Electrostatics and grease on an acyl carrier protein: notes on a designed minibinder

The target in these notes was the acyl carrier protein of Saccharomycetales, a small helical protein that carries growing acyl chains on a cofactor attached to a conserved serine. The site posed a mixed chemical problem. Its surface was crowded with aspartate and glutamate, yet a few greasy side chains lay among those charges, and a lysine sat at one edge. A binder therefore had to answer negative charge, cover hydrophobic surface and cope with a local patch of positive charge, all with the same few helices. The structures and the outcomes described here were all computed by a prediction model; nothing was measured at the bench.

Target sequence: MLRLSCSRLLKGSRASAFPLRVPSLVAQAQWRQYSAAPALTKDIIQERIVELFESYDKTAGKEILPSSSFTRDLGLDSLDTVEVVMEIENEFSIIIPDHEADEIKTVQQAIDFIASQDDAC

Starting binder sequence: SKLFKKVLKKLMKFLARIILRRRRKGFRPLSRRKLRRIIKVLFDEYPDLSPADKKEVKEEAYEFWEEVQYGYSDEELEELYEELEAEEQ

Structure prediction before any mutation:
């Protein structure tokens, strides 16, 4: 329990620390957080992507469908497309390598890529 | 050249906007790797830009990004973005 308590504190003051009934950081306890992964299903991914595009000023008011092409249907230029893919990275807490980002040109492609990422959340 | 100024201005405005937006959202800083991708995508959009102009745009972009990303406060960045918008007028 004192995982930290003891050895590290080492030296010296093993003493009376405050009572160790502290669940350590435990805080940790709630891993909690940990959450066993709630499944990030394609339906949930789509919902979050649609919300992201609805909140993005250049695509607000447009119909966002899985078949929507960023350039043809949503009217984004090449830099806008890079920006949107970066927003997706931040929304799902992932890193998209450049060669994969080059392949993401429709909403469905973004959904499929995110679903394939074990670390997406 | 006229194309050079247009491309450089477009890039600087884009960078200022996304750096500011990412700071406001608490996102990670724009990385050097992402800057490289942004520049590549921009050059694909402007194939008529000469190789010499591409080299200069790239040099200016990295210097601008480094100065802005690491040297500007949020307030300074907002002012810079507004100045870049006004220059378009």
């Amino acid at each position: 329990m004192l995982r930290l308590s003891c050895s590290r504190l080492l030296k010296g003051s093993r003493a009376s620390a405050f009572p160790l009934r502290v669940p350590s950081l435990v805080a940790q306890a709630q891993w909690r957080q940990y959450s066993a992964a709630p499944a990030l299903t394609k339906d949930i991914i789509q919902e979050r992507i649609v919300e992201l595009f609805e909140s993005y000023d250049k695509t607000a008011g447009k119909e966002i469908l899985p078949s929507s092409s960023f350039t043809r249907d949503l009217g984004l230029d090449s830099l806008d497309t890079v920006e949107v893919v970066m927003e997706i990275e931040n929304e799902f807490s992932i890193i998209i390598p450049d060669h994969e980002a080059d392949e993401i040109k429709t909403v469905q492609q973004a959904i499929d890529f995110i679903a394939s990422q074990d670390d997406a959340c | 050249s006229k194309l050079f100024k247009k491309v450089l201005k477009k890039l600087m405005k884009f960078l200022a906007r996304i750096i500011l937006r990412r700071r406001r959202k608490g996102f990670r800083p724009l990385s050097r790797r992402k800057l490289r991708r942004i520049i590549k995508v921009l050059f694909d959009e402007y194939p008529d830009l000469s190789p010499a102009d591409k080299k200069e745009v790239k040099e200016e972009a990295y210097e601008f990004w480094e100065e802005v990303q690491y040297g500007y406060s949020d307030e300074e960045l907002e002012e810079l973005y507004e100045e870049l918008e006004a220059e378009e007028q």

The greasy part of the target's site was formed by Leu79, Val82 and Met86. Around it stood the target's Asp77, Glu83, Glu87, Glu89, Asp98 and Asp102, with Lys58 at the edge. The binder met this surface with its first helix, the loop that follows, and its second helix. In each trial, mutations were made to the best design so far, called the reference, and the result was compared with it.

Trial 1 tested p.Arg37Asn on the binder's second helix. Arg37 lay against the target's Asp98 and formed a salt bridge with Asp102. According to the prediction, the mutation made the binder worse at holding the target, so the reference stayed as it was. Asn37 still touched Asp98 but lost the salt bridge to Asp102. The likely reason is that asparagine carries no charge to offer an acidic patch.

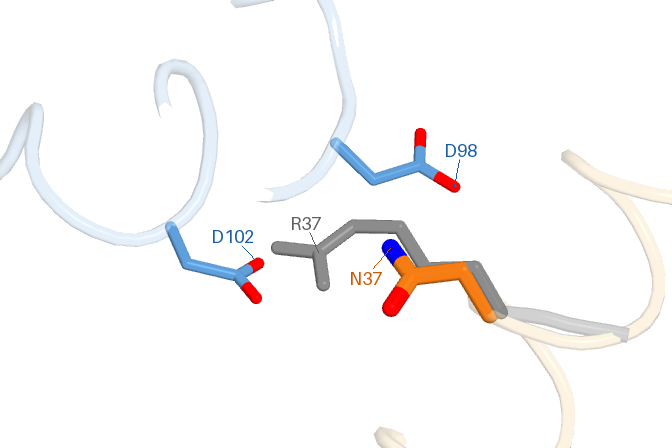
Close-up of p.Arg37Asn with the old binder laid onto the new pose: old side chain gray, new one orange, and the target's Asp98 and Asp102 blue. These views use one predicted model apiece and draw its polar contacts as dashes; the text counts only contacts that most of the models share.

Trial 2 tested p.Val41Gln, also on the second helix. Val41 rested on the target's Ser78, Leu79 and Val82. With this mutation in place, the binder was predicted to underperform the reference, which was kept. Gln41 stayed against Val82 and gained a hydrogen bond to Asp102, but its contacts with Ser78 and Leu79 were gone. A polar side chain was probably a poor replacement for valine beside greasy neighbors.

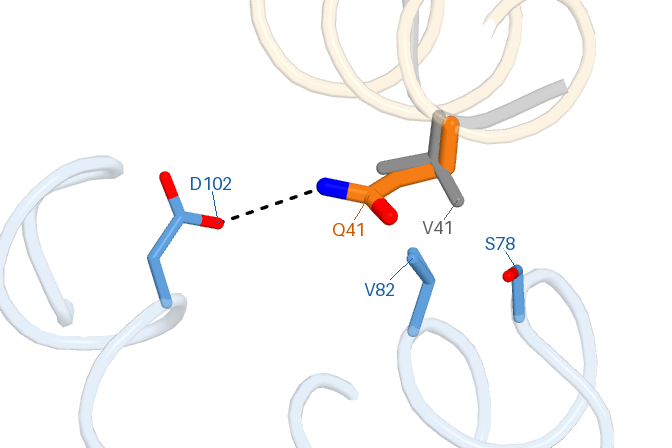
Close-up of p.Val41Gln with the old binder laid onto the new pose, showing the target's Ser78, Val82 and Asp102.

Trial 3 combined p.Lys25Leu + p.Arg37Leu. Lys25, on the first helix, formed a salt bridge with the target's Glu87; Arg37 had the contacts described in trial 1. Against the reference, the pair likely lost on binding, by the model's estimate, and neither mutation was carried forward. Leu25 made only slight contact with Glu87, while Leu37 lay against Val82 and Asp98 without a salt bridge. Removing positive charge from an acidic surface probably hurt, though the trial could not divide the loss between the two positions.

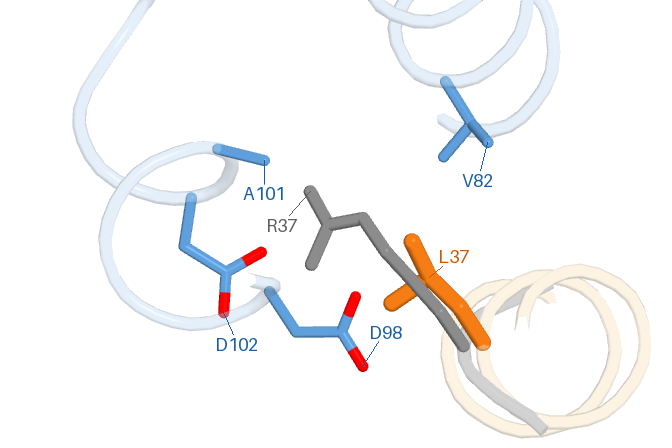
Close-up of p.Arg37Leu, showing the target's Val82, Asp98, Ala101 and Asp102.

Trial 4 combined p.Ile18Ala + p.Arg21Met on the first helix. Ile18 lay against the target's Glu83, and Arg21 paired with Glu87. According to the prediction, the two mutations together made the binder no better or worse at holding the target, and the reference was unchanged. Ala18 only grazed Glu83, and Met21 had no lasting contact with the target. These contacts looked dispensable in this design, although opposing effects of the two mutations could also have canceled.

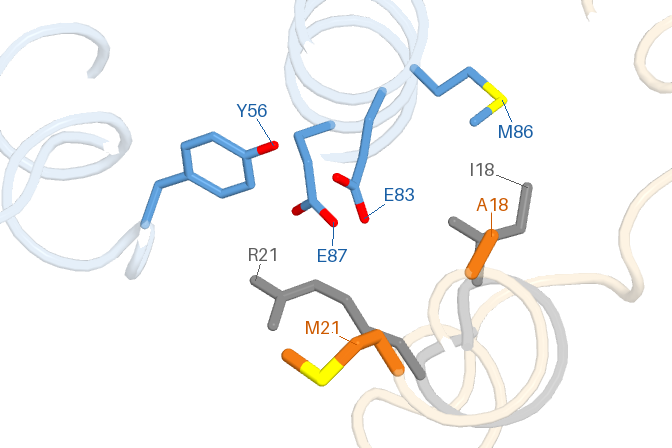
Close-up of p.Ile18Ala + p.Arg21Met, showing the target's Tyr56, Glu83, Met86 and Glu87.

Trial 5 tested p.Leu42Phe on the second helix. Leu42 rested on the target's Leu79. As long as the phenylalanine was present, the binder was expected to underperform the reference, so Leu42 stayed. Phe42 still covered Leu79, and the binder's Lys34 side chain gained a hydrogen bond to the backbone of the target's Ile96. The contacts do not explain the loss.

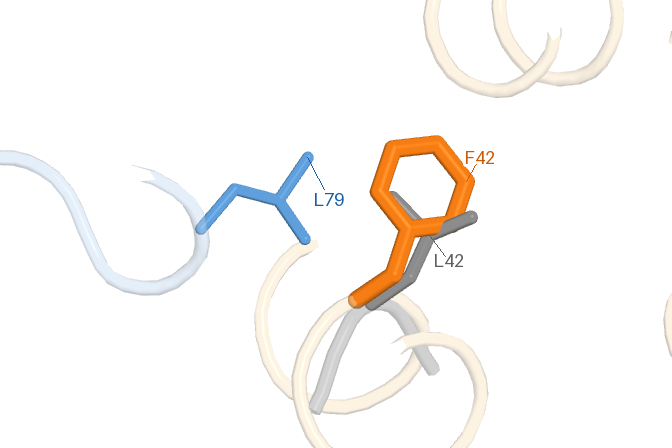
Close-up of p.Leu42Phe, showing the target's Leu79.

Trial 6 tested p.Lys40Arg on the second helix. Lys40 had no lasting contact with the target. Against the reference, the mutation likely won on binding, according to the model, and Arg40 was carried forward. The new side chain formed a salt bridge with the target's Asp102, which Arg37 also engaged. That added pairing of opposite charges is the likely reason.

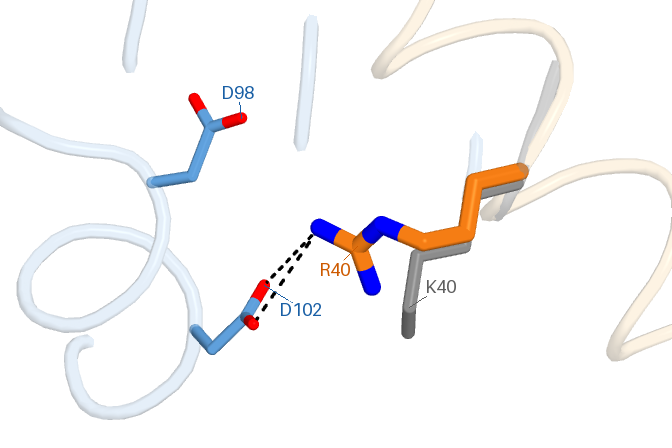
Close-up of p.Lys40Arg, showing the target's Asp98 and Asp102.

Trial 7 tested p.Ile38Tyr on the second helix. Ile38 made slight contact with the target's Leu79, Val82 and Met86. According to the prediction, the mutation made the binder far worse at holding the target, and the reference kept Ile38. Yet Tyr38 made fuller contact with the same three residues, and the binder's Arg37 came to lie against Val82. The contact list does not account for the loss; a side chain this much larger may have been hard to accommodate.

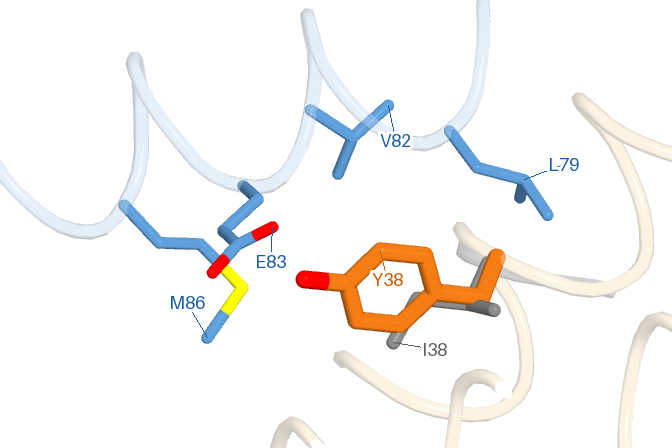
Close-up of p.Ile38Tyr in the reference carrying Arg40, showing the target's Leu79, Val82, Glu83 and Met86.

Trial 8 tested p.Phe14Val on the first helix. Phe14 lay over the target's Leu79 and Glu83. With valine there, the binder was predicted to underperform the reference, and Phe14 was retained. Val14 had only slight contact with Leu79. Elsewhere, the binder's Arg28 side chain reached the backbone of the target's Ile94, Lys34 paired with Asp98, and Arg37 touched Val82. The smaller side chain probably covered too little of the greasy surface, and those gains did not make up for it.

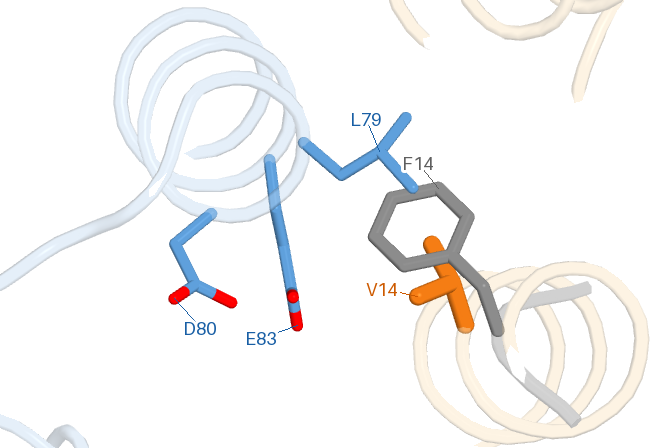
Close-up of p.Phe14Val, showing the target's Leu79, Asp80 and Glu83.

Trial 9 combined p.Lys10Arg + p.Arg17Glu on the first helix. Lys10 paired with the target's Asp77 and rested on Leu79. Arg17 paired with Asp57 and Glu83 but lay close to Lys58, a like charge. Against the reference, the pair likely won on binding in the model's ranking, and both mutations were carried forward. Arg10 kept the salt bridge to Asp77, and Glu17 formed one with Lys58, though it now lay near the like-charged Asp57. The binder's Arg21 moved from Glu87 to Asp57 and Glu83. A better match of charges around Lys58 may have helped, but the trial did not separate the two mutations.

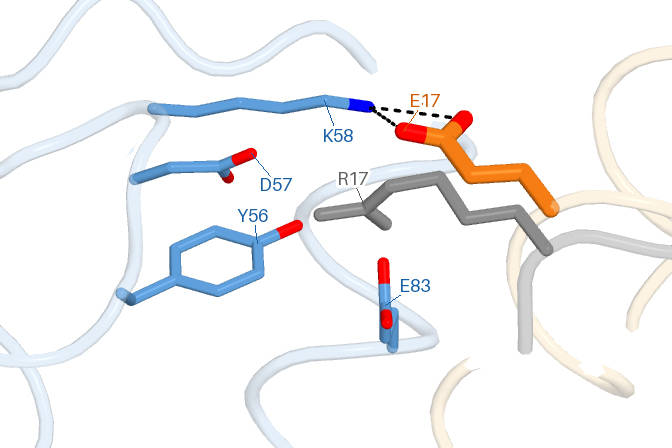
Close-up of p.Arg17Glu, showing the target's Tyr56, Asp57, Lys58 and Glu83.

Trial 10 tested p.Phe27Arg in the loop after the first helix. Phe27 lay against the target's Asn90. According to the prediction, the mutation made the binder better at holding the target, so Arg27 joined the reference. It kept the contact with Asn90 and added a salt bridge to Glu87, while the binder's Arg21 lost its pairing with Asp57. A positive charge probably suited this polar, acidic edge better than an aromatic ring.

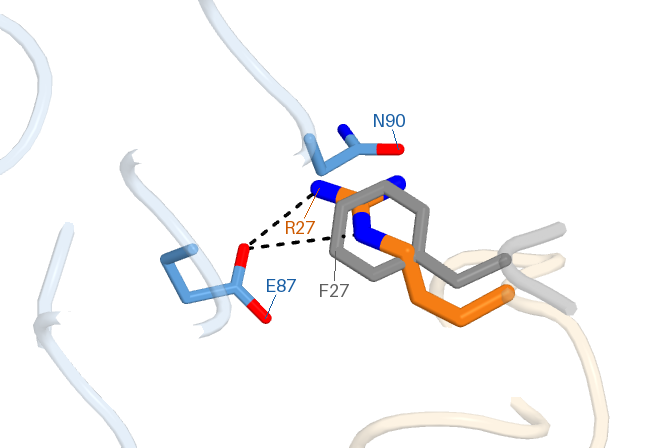
Close-up of p.Phe27Arg, showing the target's Glu87 and Asn90.

Trial 11 combined p.Phe14His + p.Glu45Asp. Phe14 covered the target's Leu79, and Glu45, on the second helix, had a hydrogen bond to Ser78. As long as both mutations were included, the binder was predicted to track the reference closely; neither was adopted. His14 stayed on Leu79 and gained a hydrogen bond to Asp77, while Asp45 kept the bond to Ser78. Arg10 also gained contacts with Ser78 and Leu79, but Glu17 came near the like-charged Asp80. These gains may have offset the loss of the phenylalanine.

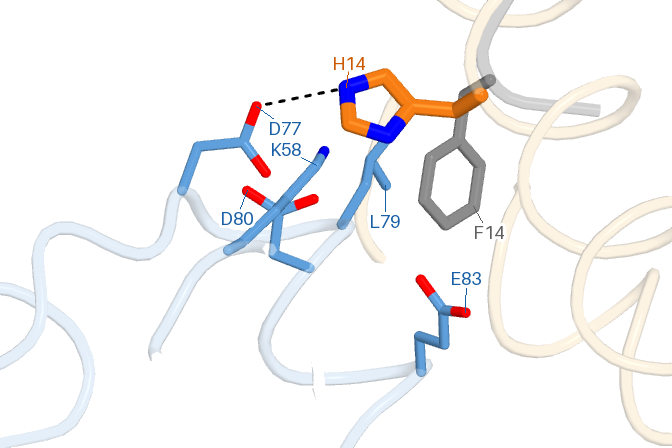
Close-up of p.Phe14His from the paired trial, showing the target's Lys58, Asp77, Leu79, Asp80 and Glu83.

Trial 12 returned to p.Ile38Tyr, now in the updated reference. Ile38 made slight contact with the target's Leu79 and Val82. Against the reference, the mutation likely lost on binding, and the predicted loss was large; Ile38 stayed. Tyr38 lay against Leu79, Val82, Glu83 and Met86 and had a hydrogen bond to Glu83. Arg37 gained a salt bridge to Asp98 but no longer touched Ala101. More contact again came with a worse prediction, and the contacts do not say why.

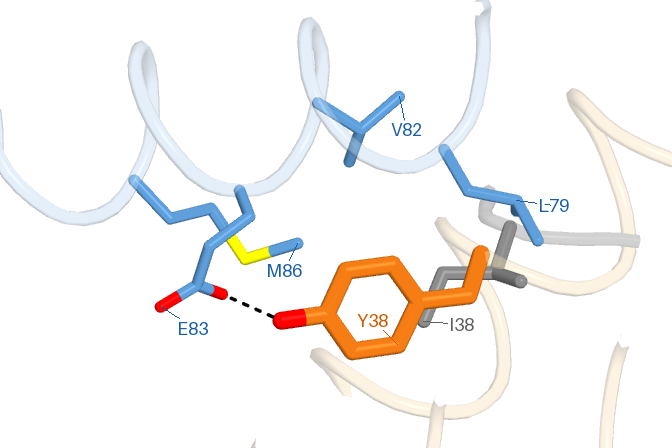
Close-up of p.Ile38Tyr in the updated reference, showing the target's Leu79, Val82, Glu83 and Met86.

Trial 13 tested p.Phe14His alone. Phe14 again covered the target's Leu79. According to the prediction, the single mutation made the binder worse at holding the target, and the reference was unchanged. His14 still touched Leu79, but the hydrogen bond to Asp77 seen in trial 11 was absent, and Glu17 again lay near Asp80. Histidine's greater polarity probably suited Leu79 less well. The contrast with trial 11 hints that p.Glu45Asp helped offset the histidine, though it was never tested alone.

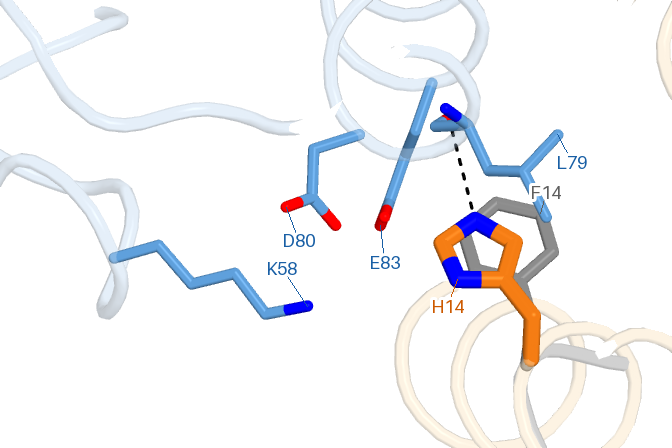
Close-up of p.Phe14His alone, showing the target's Lys58, Leu79, Asp80 and Glu83.

Trial 14 combined p.Arg10Ser + p.Phe14Met. Arg10 paired with the target's Asp77, and Phe14 covered Leu79. With both mutations included, the binder was predicted to underperform the reference by a wide margin, and both were rejected. Ser10 had no lasting contact with the target, whereas Met14 still lay on Leu79. The binder's Arg33 gained a salt bridge to Glu89. Losing the positive charge opposite Asp77 is a plausible cause, but the pair cannot show how much each mutation cost.

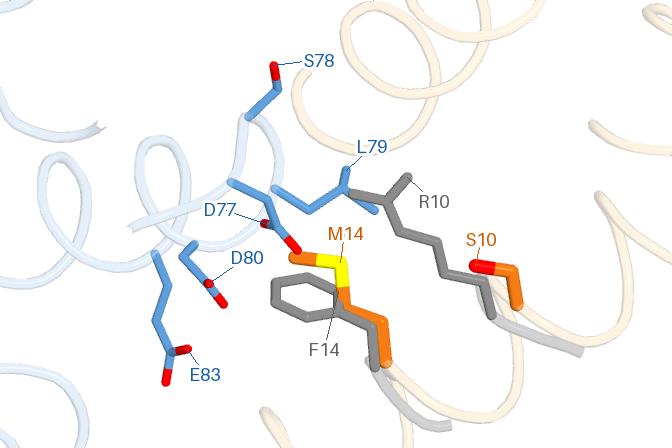
Close-up of p.Arg10Ser + p.Phe14Met, showing the target's Asp77, Ser78, Leu79, Asp80 and Glu83.

Trial 15 tested p.Ile18Leu on the first helix. Ile18 lay against the target's Glu83. Against the reference, the mutation likely tied on binding, as modelled, and Ile18 was kept. Leu18 held that contact and added one with Met86. Exchanging one greasy side chain for another of equal size probably changed little.

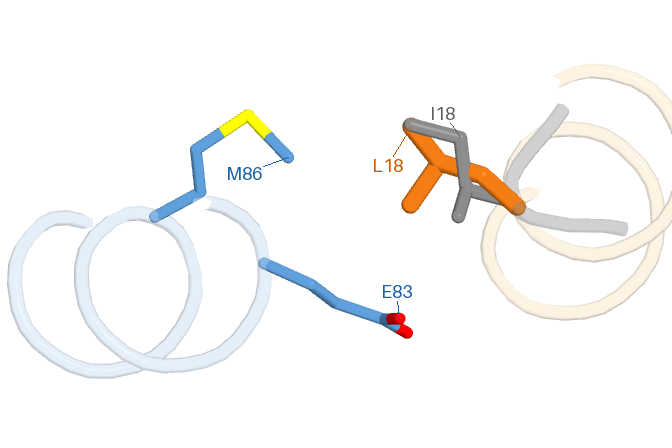
Close-up of p.Ile18Leu, showing the target's Glu83 and Met86.

Trial 16 tested p.Glu87Leu on the binder's fourth helix. The binder's Glu87, not to be confused with the target's residue of that number, had no lasting contact with the target. According to the prediction, the mutation made the binder no better or worse at holding the target, and it was not adopted. Leu87 made no lasting contact either, although the binder's Ile18 came to touch the target's Met86. A position away from the interface would be expected to matter little.

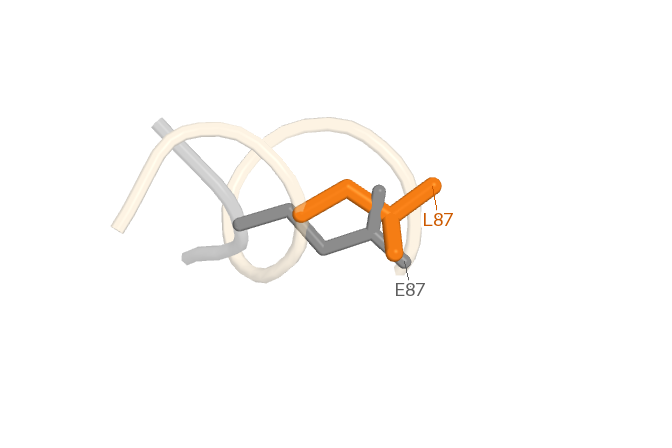
Close-up of p.Glu87Leu on the binder, with no target residue close enough to be drawn.

Trial 17 tested p.Lys54Arg on the third helix. Lys54 had no lasting contact with the target. With arginine there, the binder was predicted to track the reference closely, and Lys54 stayed. Arg54 did not reach the target either, and the mutation preserved the positive charge, so a small effect is unsurprising.

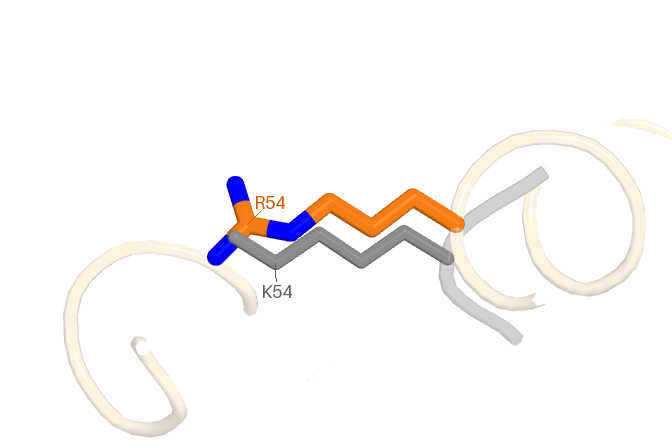
Close-up of p.Lys54Arg, with no target residue close enough to be drawn.

Trial 18 tested p.Arg21Trp on the first helix. Arg21 lay against the target's Glu83 and formed a salt bridge with it, despite the nearby like charge of Lys58. Against the reference, the mutation likely lost on binding, with a large predicted drop, and Arg21 was kept. Trp21 only brushed Glu83 and Glu87, and the binder's Lys25 lost its salt bridge to Glu87. Ile18 touched Met86 and Arg36 paired with Asp98, without rescuing the prediction. A bulky, uncharged ring was probably a poor partner for these glutamates.

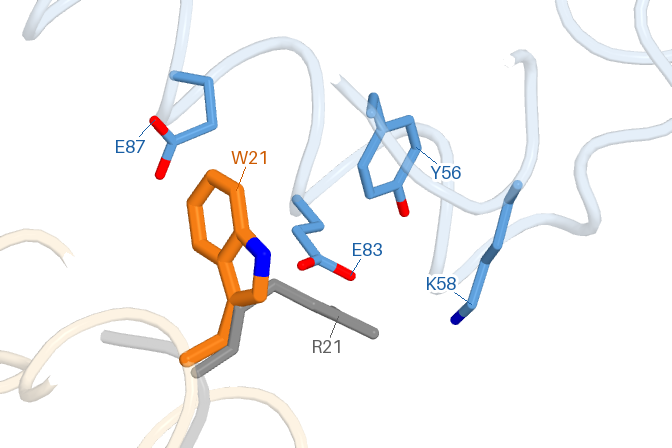
Close-up of p.Arg21Trp, showing the target's Tyr56, Lys58, Glu83 and Glu87.

Trial 19 tested p.Lys25Arg on the first helix. Lys25 formed a salt bridge with the target's Glu87. According to the prediction, the mutation made the binder no better or worse at holding the target, and Lys25 remained. Arg25 kept the salt bridge, and its side chain added a hydrogen bond to the backbone of the target's Ser55; Ile18 also touched Met86. Both residues are positively charged, which probably explains the similar result.

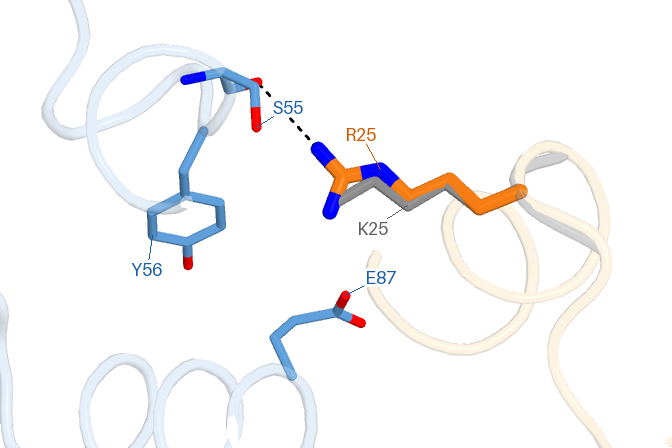
Close-up of p.Lys25Arg with the old binder laid onto the new pose, showing the target's Ser55, Tyr56 and Glu87.

The best design overall was therefore the one that entered trial 11, carrying p.Lys10Arg + p.Arg17Glu + p.Phe27Arg + p.Lys40Arg. It was predicted to bind far better than the starting design, and the model was confident of its interface.

Final binder sequence: SKLFKKVLKRLMKFLAEIILRRRRKGRRPLSRRKLRRIIRVLFDEYPDLSPADKKEVKEEAYEFWEEVQYGYSDEELEELYEELEAEEQ

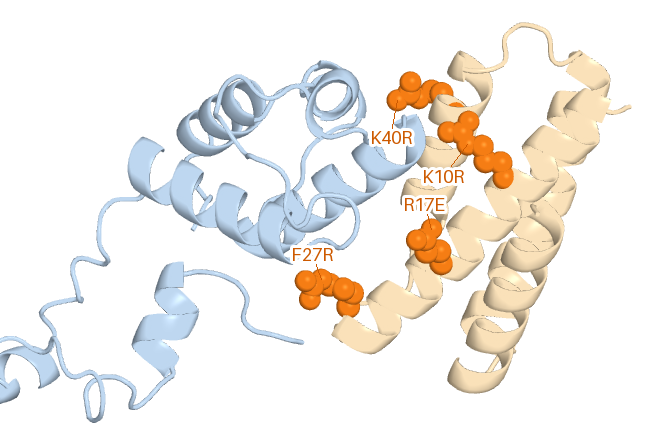
The whole final complex, with the target pale blue, the binder pale orange, and the side chains that differ from the start shown as orange spheres.

What did this target want from a binder? The predictions favored positive charge placed opposite its acidic residues. Arg37 and Arg40 answered Asp102, and Arg27 answered Glu87 beside Asn90. Position 25 worked equally well with lysine or arginine near Glu87. Arg10 faced Asp77, but its value was only ever tested alongside other mutations. The target's Lys58 was the exception to the rule: Glu17 paired with it in the best design, though that mutation, too, was tested only in a pair.

Between the charges, the predictions favored greasy side chains of the right shape: Phe14 and Leu42 over Leu79, and Val41 beside Ser78 and Val82. Position 18 tolerated leucine. Position 21 was less clear, since methionine was tolerated there in an earlier design together with a change at position 18, while tryptophan was strongly disfavored later.

The predictions advised against neutralizing Arg37, placing a polar glutamine at position 41, trimming Phe14 to valine, or enlarging Leu42 to phenylalanine. They also spoke firmly against tyrosine at position 38, even though it touched more of the target. That is the broader lesson: added contacts alone did not guarantee a better prediction, and the charge, size and polarity of each side chain had to suit its place.